The target is a kinase from Peribacillus, possibly a single domain of it: MDKCVKFCAIPEYAVKEGNVLKIAQESPAIPRLYEVGQNYIIMEYLEGPTLFQYLESGGVLSKKLMRQILFVLKEMKRLKFSRLDADLRHIIVTKEEELKVIDHYSSYTRIRNRPELIFEGLKKLGLLPLFLKELKEMDPESYMEWKDL

The starting antibody Fv, with each chain numbered sequentially: VH: QVQLQESGPGLVKPSETLSLTCTVSGGSSSFSDYYYGWIRQPPGKGLEWIGSIDPKMTISYNPSLKSRVTISVDTSKNQFSLKMNSMTAADTAVYYCARDEDFDGYYGSSAYDPSFAYWGQGTLVTVSS VL: QSALTQPPSVSGAPGQRVAISCTGSSANPGNVMTVHWYQQLPRTAPKLLIYGNKKRPSGVPDRFSGSQSGTSASLVITGLQPEDEADYFCQSYKPFTGIVVFGTGTKVTVL

In silico complex, binder last:
Amino acid sequence: MDKCVKFCAIPEYAVKEGNVLKIAQESPAIPRLYEVGQNYIIMEYLEGPTLFQYLESGGVLSKKLMRQILFVLKEMKRLKFSRLDADLRHIIVTKEEELKVIDHYSSYTRIRNRPELIFEGLKKLGLLPLFLKELKEMDPESYMEWKDL
Amino acid sequence: QVQLQESGPGLVKPSETLSLTCTVSGGSSSFSDYYYGWIRQPPGKGLEWIGSIDPKMTISYNPSLKSRVTISVDTSKNQFSLKMNSMTAADTAVYYCARDEDFDGYYGSSAYDPSFAYWGQGTLVTVSS
Amino acid sequence: QSALTQPPSVSGAPGQRVAISCTGSSANPGNVMTVHWYQQLPRTAPKLLIYGNKKRPSGVPDRFSGSQSGTSASLVITGLQPEDEADYFCQSYKPFTGIVVFGTGTKVTVL
Repeated sequence: MDKCVKFCAIPEYAVKEGNVLKIAQESPAIPRLYEVGQNYIIMEYLEGPTLFQYLESGGVLSKKLMRQILFVLKEMKRLKFSRLDADLRHIIVTKEEELKVIDHYSSYTRIRNRPELIFEGLKKLGLLPLFLKELKEMDPESYMEWKDL
Repeated sequence: QVQLQESGPGLVKPSETLSLTCTVSGGSSSFSDYYYGWIRQPPGKGLEWIGSIDPKMTISYNPSLKSRVTISVDTSKNQFSLKMNSMTAADTAVYYCARDEDFDGYYGSSAYDPSFAYWGQGTLVTVSS
Repeated sequence: QSALTQPPSVSGAPGQRVAISCTGSSANPGNVMTVHWYQQLPRTAPKLLIYGNKKRPSGVPDRFSGSQSGTSASLVITGLQPEDEADYFCQSYKPFTGIVVFGTGTKVTVL
């Protein structure tokens, strides 16, 4: 029974993120929620590097990983997040090599219409040209919407 | 330049509570933008991480200590504190506070893979009658 | 559980090369481990020596280098000097839980 406790120094942060997690539980891209307390959240334990660490350490931006990134973005849209973006350091690569997104405090309050942080992270890693080339083949509509980032 | 300074008692009686405060001064960046940690070192032994607070105000604790440790922050004073209950002789150590550095300058995010670039000088806490 | 094992000690003569291993559990997804390295001179606070497996903060000599493969990381000191005699610790971080783990420590002796 693998659970993780997140403690918040500001109690309303736990409540606000907990409310987002409650709404988003239907999605496999979101950690399973077990409990929201006054200043803590109990959710499923995720073992793995961040997507930034994974790619920086020589992990391959494979077609499978590309599909997972796109899946996460589509899930955010399906969940109606106002923030349709994530920091590569808030995406966890699990041991099944699937992606889960953490840090949901602002998922319904911050407005981001395009994945600017993902693109900035890929650019920092020197991977943005490869990402865009593969994106054009895999999802031409998203390519046309995002290529100017 | 950033400076960290631990303050608190150097002697604690068994079963009592240790309280330490780390005051952060210098530097040009906001106090809340960094990852802050408490680390201790028993004499002649290795480093043991106690717990940390990140810029999102998330607190993480060493699982072996979490039942008796509380970390808190006072952003108006640029301070974060450690409270450790039920002290024993095994808790005798030098206690350090530390802060990370964002070496990458990568889009201003924080709380990510802390590399403790700045350390206080440490304070010896002895647990004795 | 999540322990980082280092050899208790290594030694070398001045000018020689020494390597310090830092071995984690095989439970890391994708065989990825990110470590930082600290140097601790006697009676002083640790000093960050290497971050992100291989990057050096400003002021750290290039004779200090780091690498990573699988669940193991290595710190290498080339051109060993008397002032390199110190304790060395690796440190990892579990991003989701925020748990920090320090290695068991290695004493480097310069002969």

All structures and binding effects described here are predicted by computation and have not been measured in a laboratory.

## Mutant 1: light position 96

The first substitution is light Phe96Gln, in CDR-L3. The phenylalanine rests against target Cys4, Met43, Glu44, Tyr45, Leu46 and Ile102.

Computed binding goes up, and this becomes the best design so far. Glutamine keeps most of the packing and adds hydrogen bonds to the backbone of target Glu44 and Leu46. The site looks hydrophobic, but it probably rewards an amide that can satisfy exposed backbone groups, which a phenyl ring cannot do. CDR-H3 contacts also shift: heavy Ser109 and Ser110 gain hydrogen bonds to target Arg89, while heavy Tyr106 loses one to target Gly121.

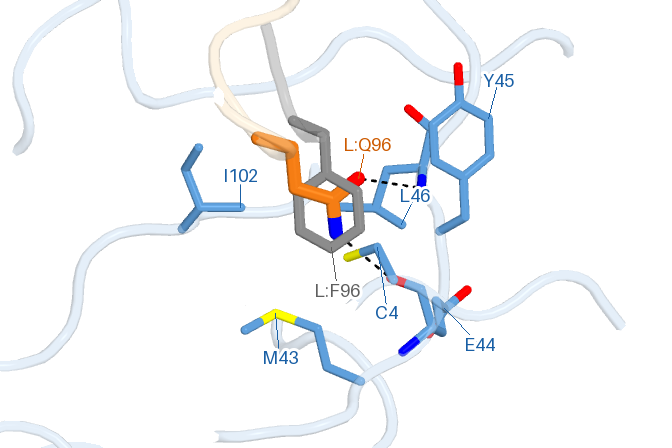
Light Phe96Gln beside target Cys4, Met43 to Leu46 and Ile102, with the old side chain gray, the new one orange and target residues blue. These views use one predicted model apiece and draw its polar contacts as dashes; the text counts only contacts that most of the models share.

## Mutant 2: light position 32

Light Val32Gln changes a CDR-L1 residue that sits against target Pro49, Gln53 and Ser57.

The calculation disfavors it. Glutamine reaches target Tyr54 and still meets Ser57, but leaves Pro49 and Gln53 and gains no hydrogen bond. A compact, nonpolar side chain seems to fit this patch better than a long, polar one.

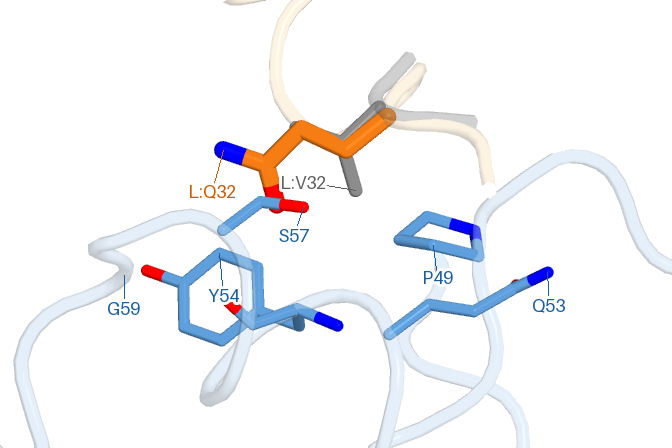
Light Val32Gln with target Pro49, Gln53, Tyr54 and Ser57.

## Mutant 3: heavy 59 and light 94

This mutant is heavy Ile59Asp/light Lys94Ile. In CDR-H2, heavy Ile59 forms a backbone-to-backbone hydrogen bond with target Phe7 and lays its side chain against Ala9. Light Lys94, in CDR-L3, only grazes target Tyr45.

Computed binding goes down sharply. The complex can no longer be modelled reliably, so the new contacts are unknown. A charge beside the paired backbones could be costly to shield from water, but the light substitution may also be responsible.

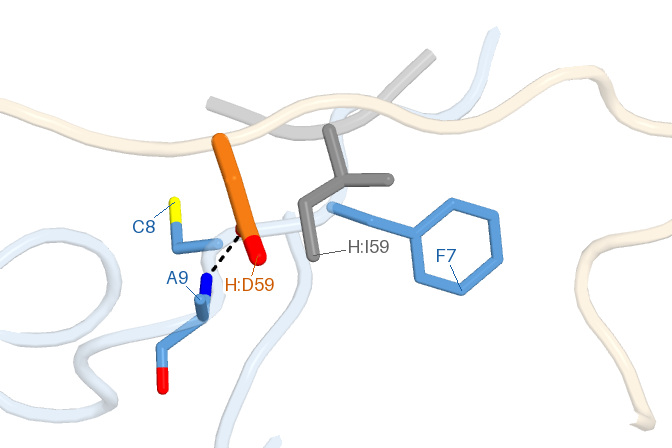
Heavy Ile59Asp with target Phe7, Cys8 and Ala9.

## Mutant 4: heavy 57 and 106

Heavy Met57Ile/Tyr106His alters both CDR-H2 and CDR-H3. The methionine bonds through its backbone to target Ala9 and lies against Ala9, Ile10 and Tyr13. The tyrosine touches target Phe52, Asp87, Arg89, Glu120 and Gly121.

The pair is strongly disfavored by the calculation. Isoleucine keeps the backbone bond but none of the packing, and histidine reaches only Glu120. Heavy Tyr61 also comes away from target Phe7, and heavy Ser109 and Ser110 lose their bonds to target Arg89. Both new side chains appear too short for their sites, though their shares of the loss cannot be separated.

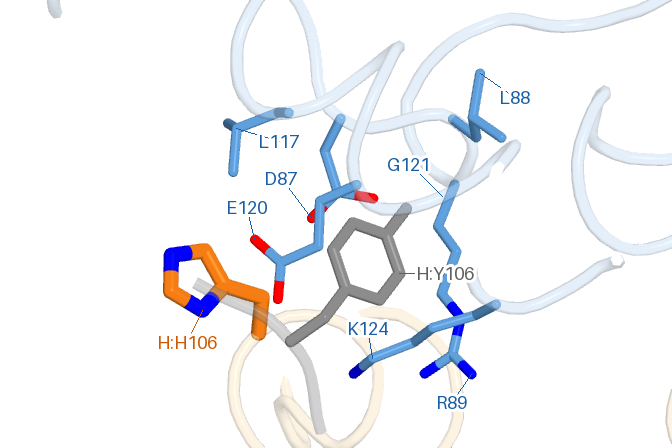
Heavy Tyr106His with target Asp87, Arg89, Leu117, Glu120, Gly121 and Lys124.

## Mutant 5: heavy 57 and light 55

Next is heavy Met57Leu/light Lys55Gly. Heavy Met57 again starts against target Ala9, Ile10 and Tyr13. In the best design so far, light Lys55 of CDR-L2 lies near target Lys124, a like charge.

Computed binding goes down. Leucine holds the backbone bond to Ala9 but packs only against Ile10, and glycine makes no lasting contact. Any relief of charge repulsion seems to be outweighed, perhaps by the loss of methionine's reach or by a more flexible CDR-L2.

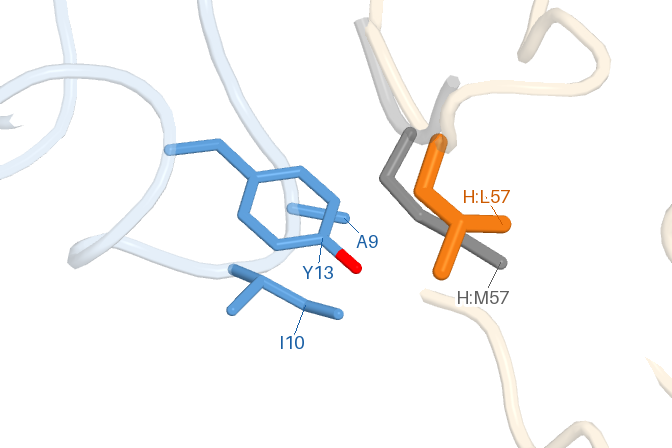
Heavy Met57Leu with target Ala9, Ile10 and Tyr13.

## Mutant 6: light position 34

Light Thr34Arg replaces a CDR-L1 threonine that just brushes target Gln53 and Glu56.

Computed binding is essentially unchanged, and the substitution is not kept. Arginine forms a salt bridge with Glu56, but heavy Tyr112 loses its hydrogen bond and packing with that same glutamate. One interaction probably just replaces another.

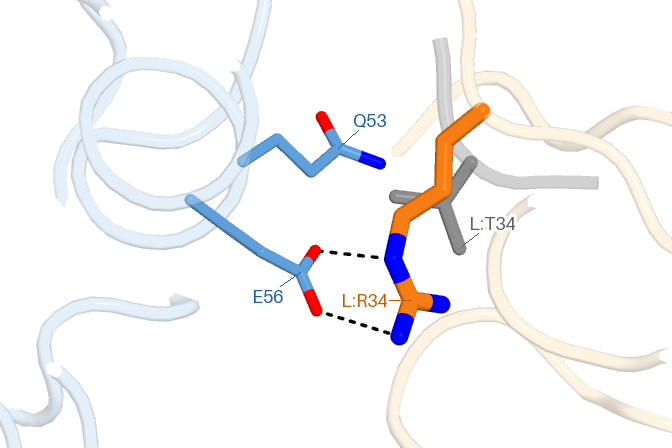
Light Thr34Arg with target Gln53 and Glu56.

## Mutant 7: light 30 and 93

Light Gly30Asp/Tyr93Ser changes two residues at the edge of the interface. Gly30, in CDR-L1, is in marginal contact with target Pro49, as is Tyr93, in CDR-L3, with target Gln53.

The calculation favors this pair, which joins light Phe96Gln in the best design so far. Aspartate still only skims Pro49, serine has no stable target contact, and light Pro95 now settles against target Pro49. These contacts explain little. The loops may sit better with a less flexible residue at 30 or a smaller one at 93, but neither substitution is tested alone.

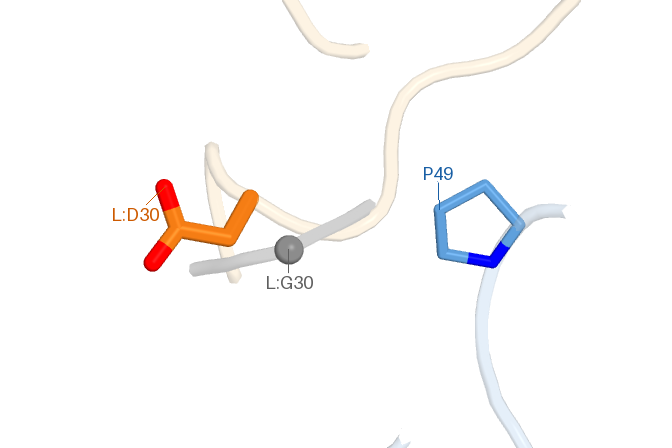
Light Gly30Asp with target Pro49.

## Mutant 8: heavy 57 and 110

In heavy Met57Val/Ser110Thr, both new residues are beta-branched. The methionine now rests on target Ile10 and Tyr13 and retains its backbone bond to Ala9. The serine, in CDR-H3, has a backbone hydrogen bond to target Arg89.

Computed binding goes down. Valine keeps only the backbone bond, and threonine has no lasting target contact. Heavy Asp102 gains a salt bridge to target Arg89, but heavy Lys56 loses its own to target Asp103. Like isoleucine and leucine, valine misses Tyr13, which suggests that methionine's length matters, although each of these replacements comes with a second substitution.

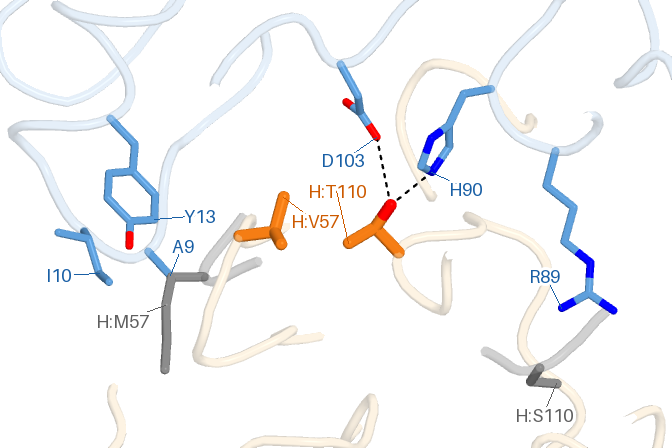
Heavy Met57Val/Ser110Thr with target Ala9, Ile10, Tyr13, Arg89, His90 and Asp103.

## Mutant 9: light position 53

Light Asn53Ser shortens a CDR-L2 residue that makes only glancing contact with target Ser57.

This is disfavored by the calculation. Serine has no persistent contact, and target Gln53 loses both its packing with light Val32 and its hydrogen bond with light Thr34. The asparagine may matter indirectly, by helping to position the neighboring CDR-L1.

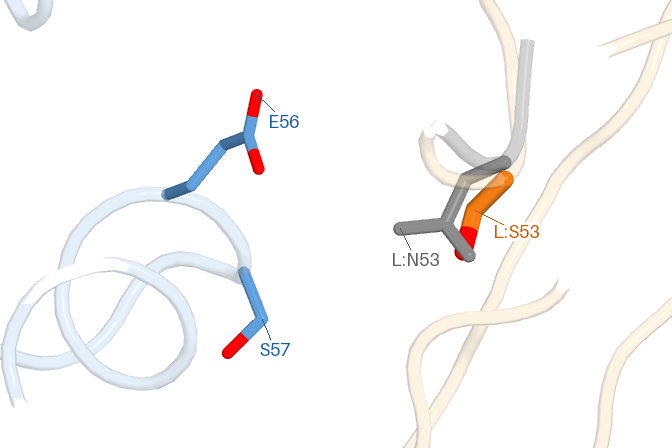
Light Asn53Ser with target Glu56 and Ser57.

## Mutant 10: light position 52

Light Gly52Lys adds a long, positive side chain in CDR-L2, where the glycine has no regular contact with the target.

Computed binding goes down. Lysine does form a salt bridge with target Glu56, but heavy Asp104 now lies near that like-charged glutamate, and light Val32 and Thr34 lose their hold on target Gln53. An exposed salt bridge is often worth little, and here it probably fails to pay for the rearrangement.

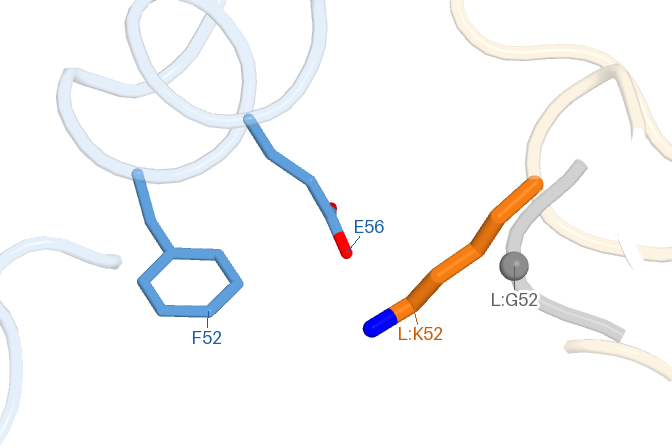
Light Gly52Lys with target Phe52 and Glu56.

## Mutant 11: heavy position 61

Heavy Tyr61Ile replaces a CDR-H2 tyrosine that leans on target Phe7.

The calculation disfavors the substitution. Isoleucine makes no sustained contact with the target. Hydrophobicity alone appears insufficient here, and meeting Phe7 probably takes the reach and flat face of an aromatic ring.

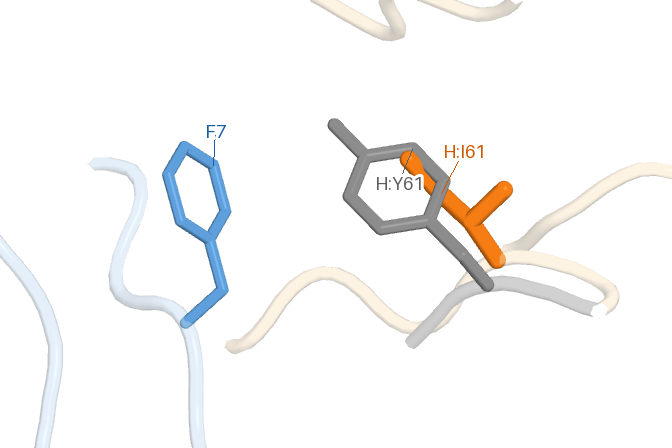
Heavy Tyr61Ile with target Phe7.

## Mutant 12: heavy 56 and light 53

This mutant combines heavy Lys56Arg/light Asn53Ser. The CDR-H2 lysine forms a salt bridge with target Asp103, and the asparagine lightly touches target Ser57.

Down goes computed binding with this pair. Arginine keeps the salt bridge but comes close to the positive charge of target Arg83. Serine again lacks a lasting contact, and light Thr34 again loses its bond to target Gln53. Because light Asn53Ser is disfavored alone, it could account for the result, and the arginine's own effect is uncertain.

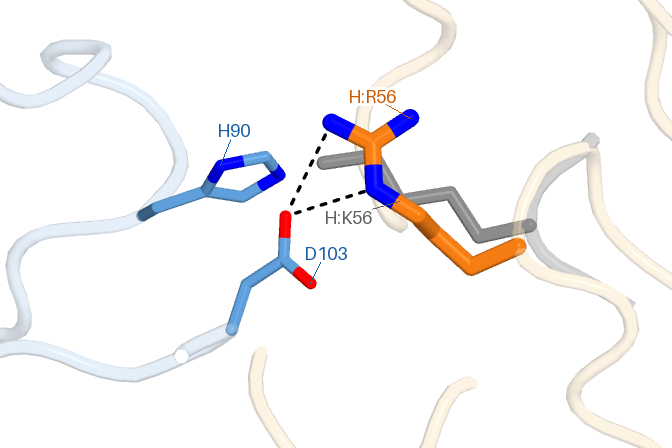
Heavy Lys56Arg with target His90 and Asp103.

## Mutant 13: heavy 59 and light 34

Heavy Ile59Val/light Thr34Gln trims one side chain and lengthens another. The isoleucine pairs with the backbone of target Phe7 and touches Ala9, while the threonine hydrogen bonds to target Gln53.

The calculation disfavors the combination. Valine preserves the isoleucine's contacts. Glutamine lies against Gln53 without a hydrogen bond, and light Val32 loses contact with that residue. This points toward the light substitution, although a cost from the smaller valine cannot be excluded.

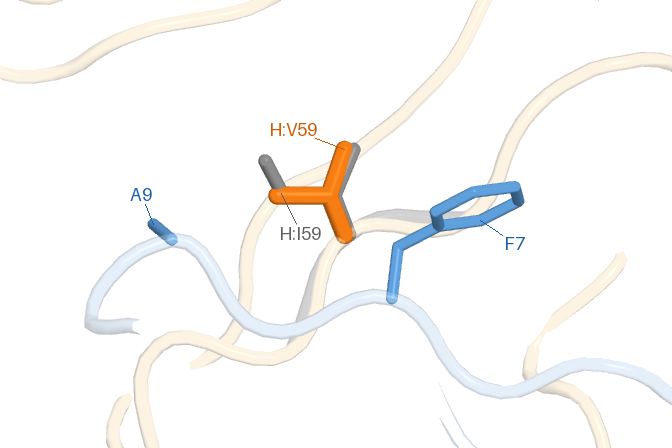
Heavy Ile59Val with target Phe7 and Ala9.

## Mutant 14: light 32 and 94

Light Val32Trp/Lys94Ser replaces the valine that sits against target Pro49, Gln53 and Ser57, together with the lysine that grazes target Tyr45.

Computed binding goes down by a large margin. Tryptophan touches Pro49 and Ser57 but not Gln53, and serine makes no stable contact. As with glutamine at 32, a larger side chain may fit poorly, but the modest contact changes do not explain so large a drop. Both mutants that replace light Lys94 fare very poorly, so it may support the loop, though it is never changed alone.

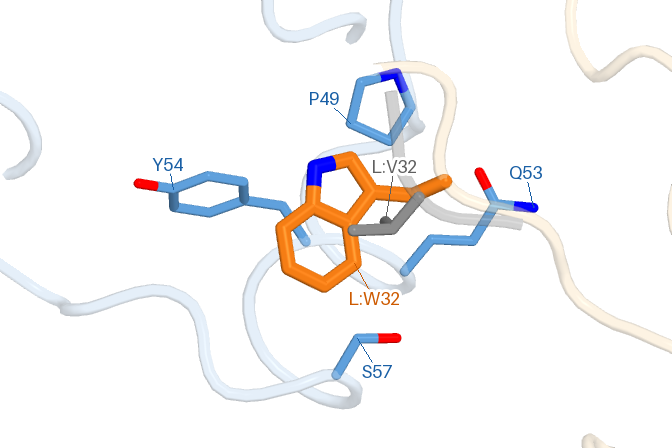
Light Val32Trp with target Pro49, Gln53, Tyr54 and Ser57.

## What the predictions favor

The best design overall is mutant 7, carrying light Gly30Asp/Tyr93Ser/Phe96Gln. Its interface is modelled with confidence, and its computed binding is far above that of the starting antibody.

Its sequence is: VH: QVQLQESGPGLVKPSETLSLTCTVSGGSSSFSDYYYGWIRQPPGKGLEWIGSIDPKMTISYNPSLKSRVTISVDTSKNQFSLKMNSMTAADTAVYYCARDEDFDGYYGSSAYDPSFAYWGQGTLVTVSS VL: QSALTQPPSVSGAPGQRVAISCTGSSANPDNVMTVHWYQQLPRTAPKLLIYGNKKRPSGVPDRFSGSQSGTSASLVITGLQPEDEADYFCQSSKPQTGIVVFGTGTKVTVL

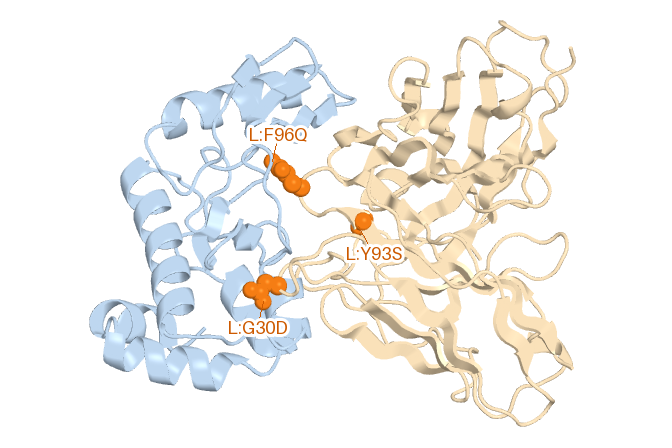
The final complex, with the target pale blue, the antibody pale orange and the side chains that differ from the start as orange spheres.

In the heavy chain, the predictions favor keeping CDR-H2 paired with the backbone of target Phe7 and Ala9. Around that pairing they appear to prefer a long, flexible hydrophobic residue at 57, a nonpolar one at 59 and an aromatic ring at 61, with Lys56 meeting target Asp103. In CDR-H3, Tyr106 and Tyr107 cover the target helix around Glu120, Ser109 and Ser110 bond to target Arg89, and Tyr112 engages target Phe52 and Glu56.

In the light chain, the clearest preference is for an amide at 96 that packs while bonding to the backbone of target Glu44 and Leu46. Asp30 and Ser93 are favored as a pair. Target Gln53 seems best served by compact Val32 and the hydroxyl of Thr34, with Gly52 and Asn53 retained nearby.

The predictions argue against shortening the heavy side chains at 57, 61 and 106, enlarging light 32, or disturbing the contacts to target Gln53. Charge at heavy 59 and replacement of light Lys94 call for caution, although the evidence comes only from paired substitutions. Salt bridges added to target Glu56 bring no predicted gain, and both come with the loss of existing contacts.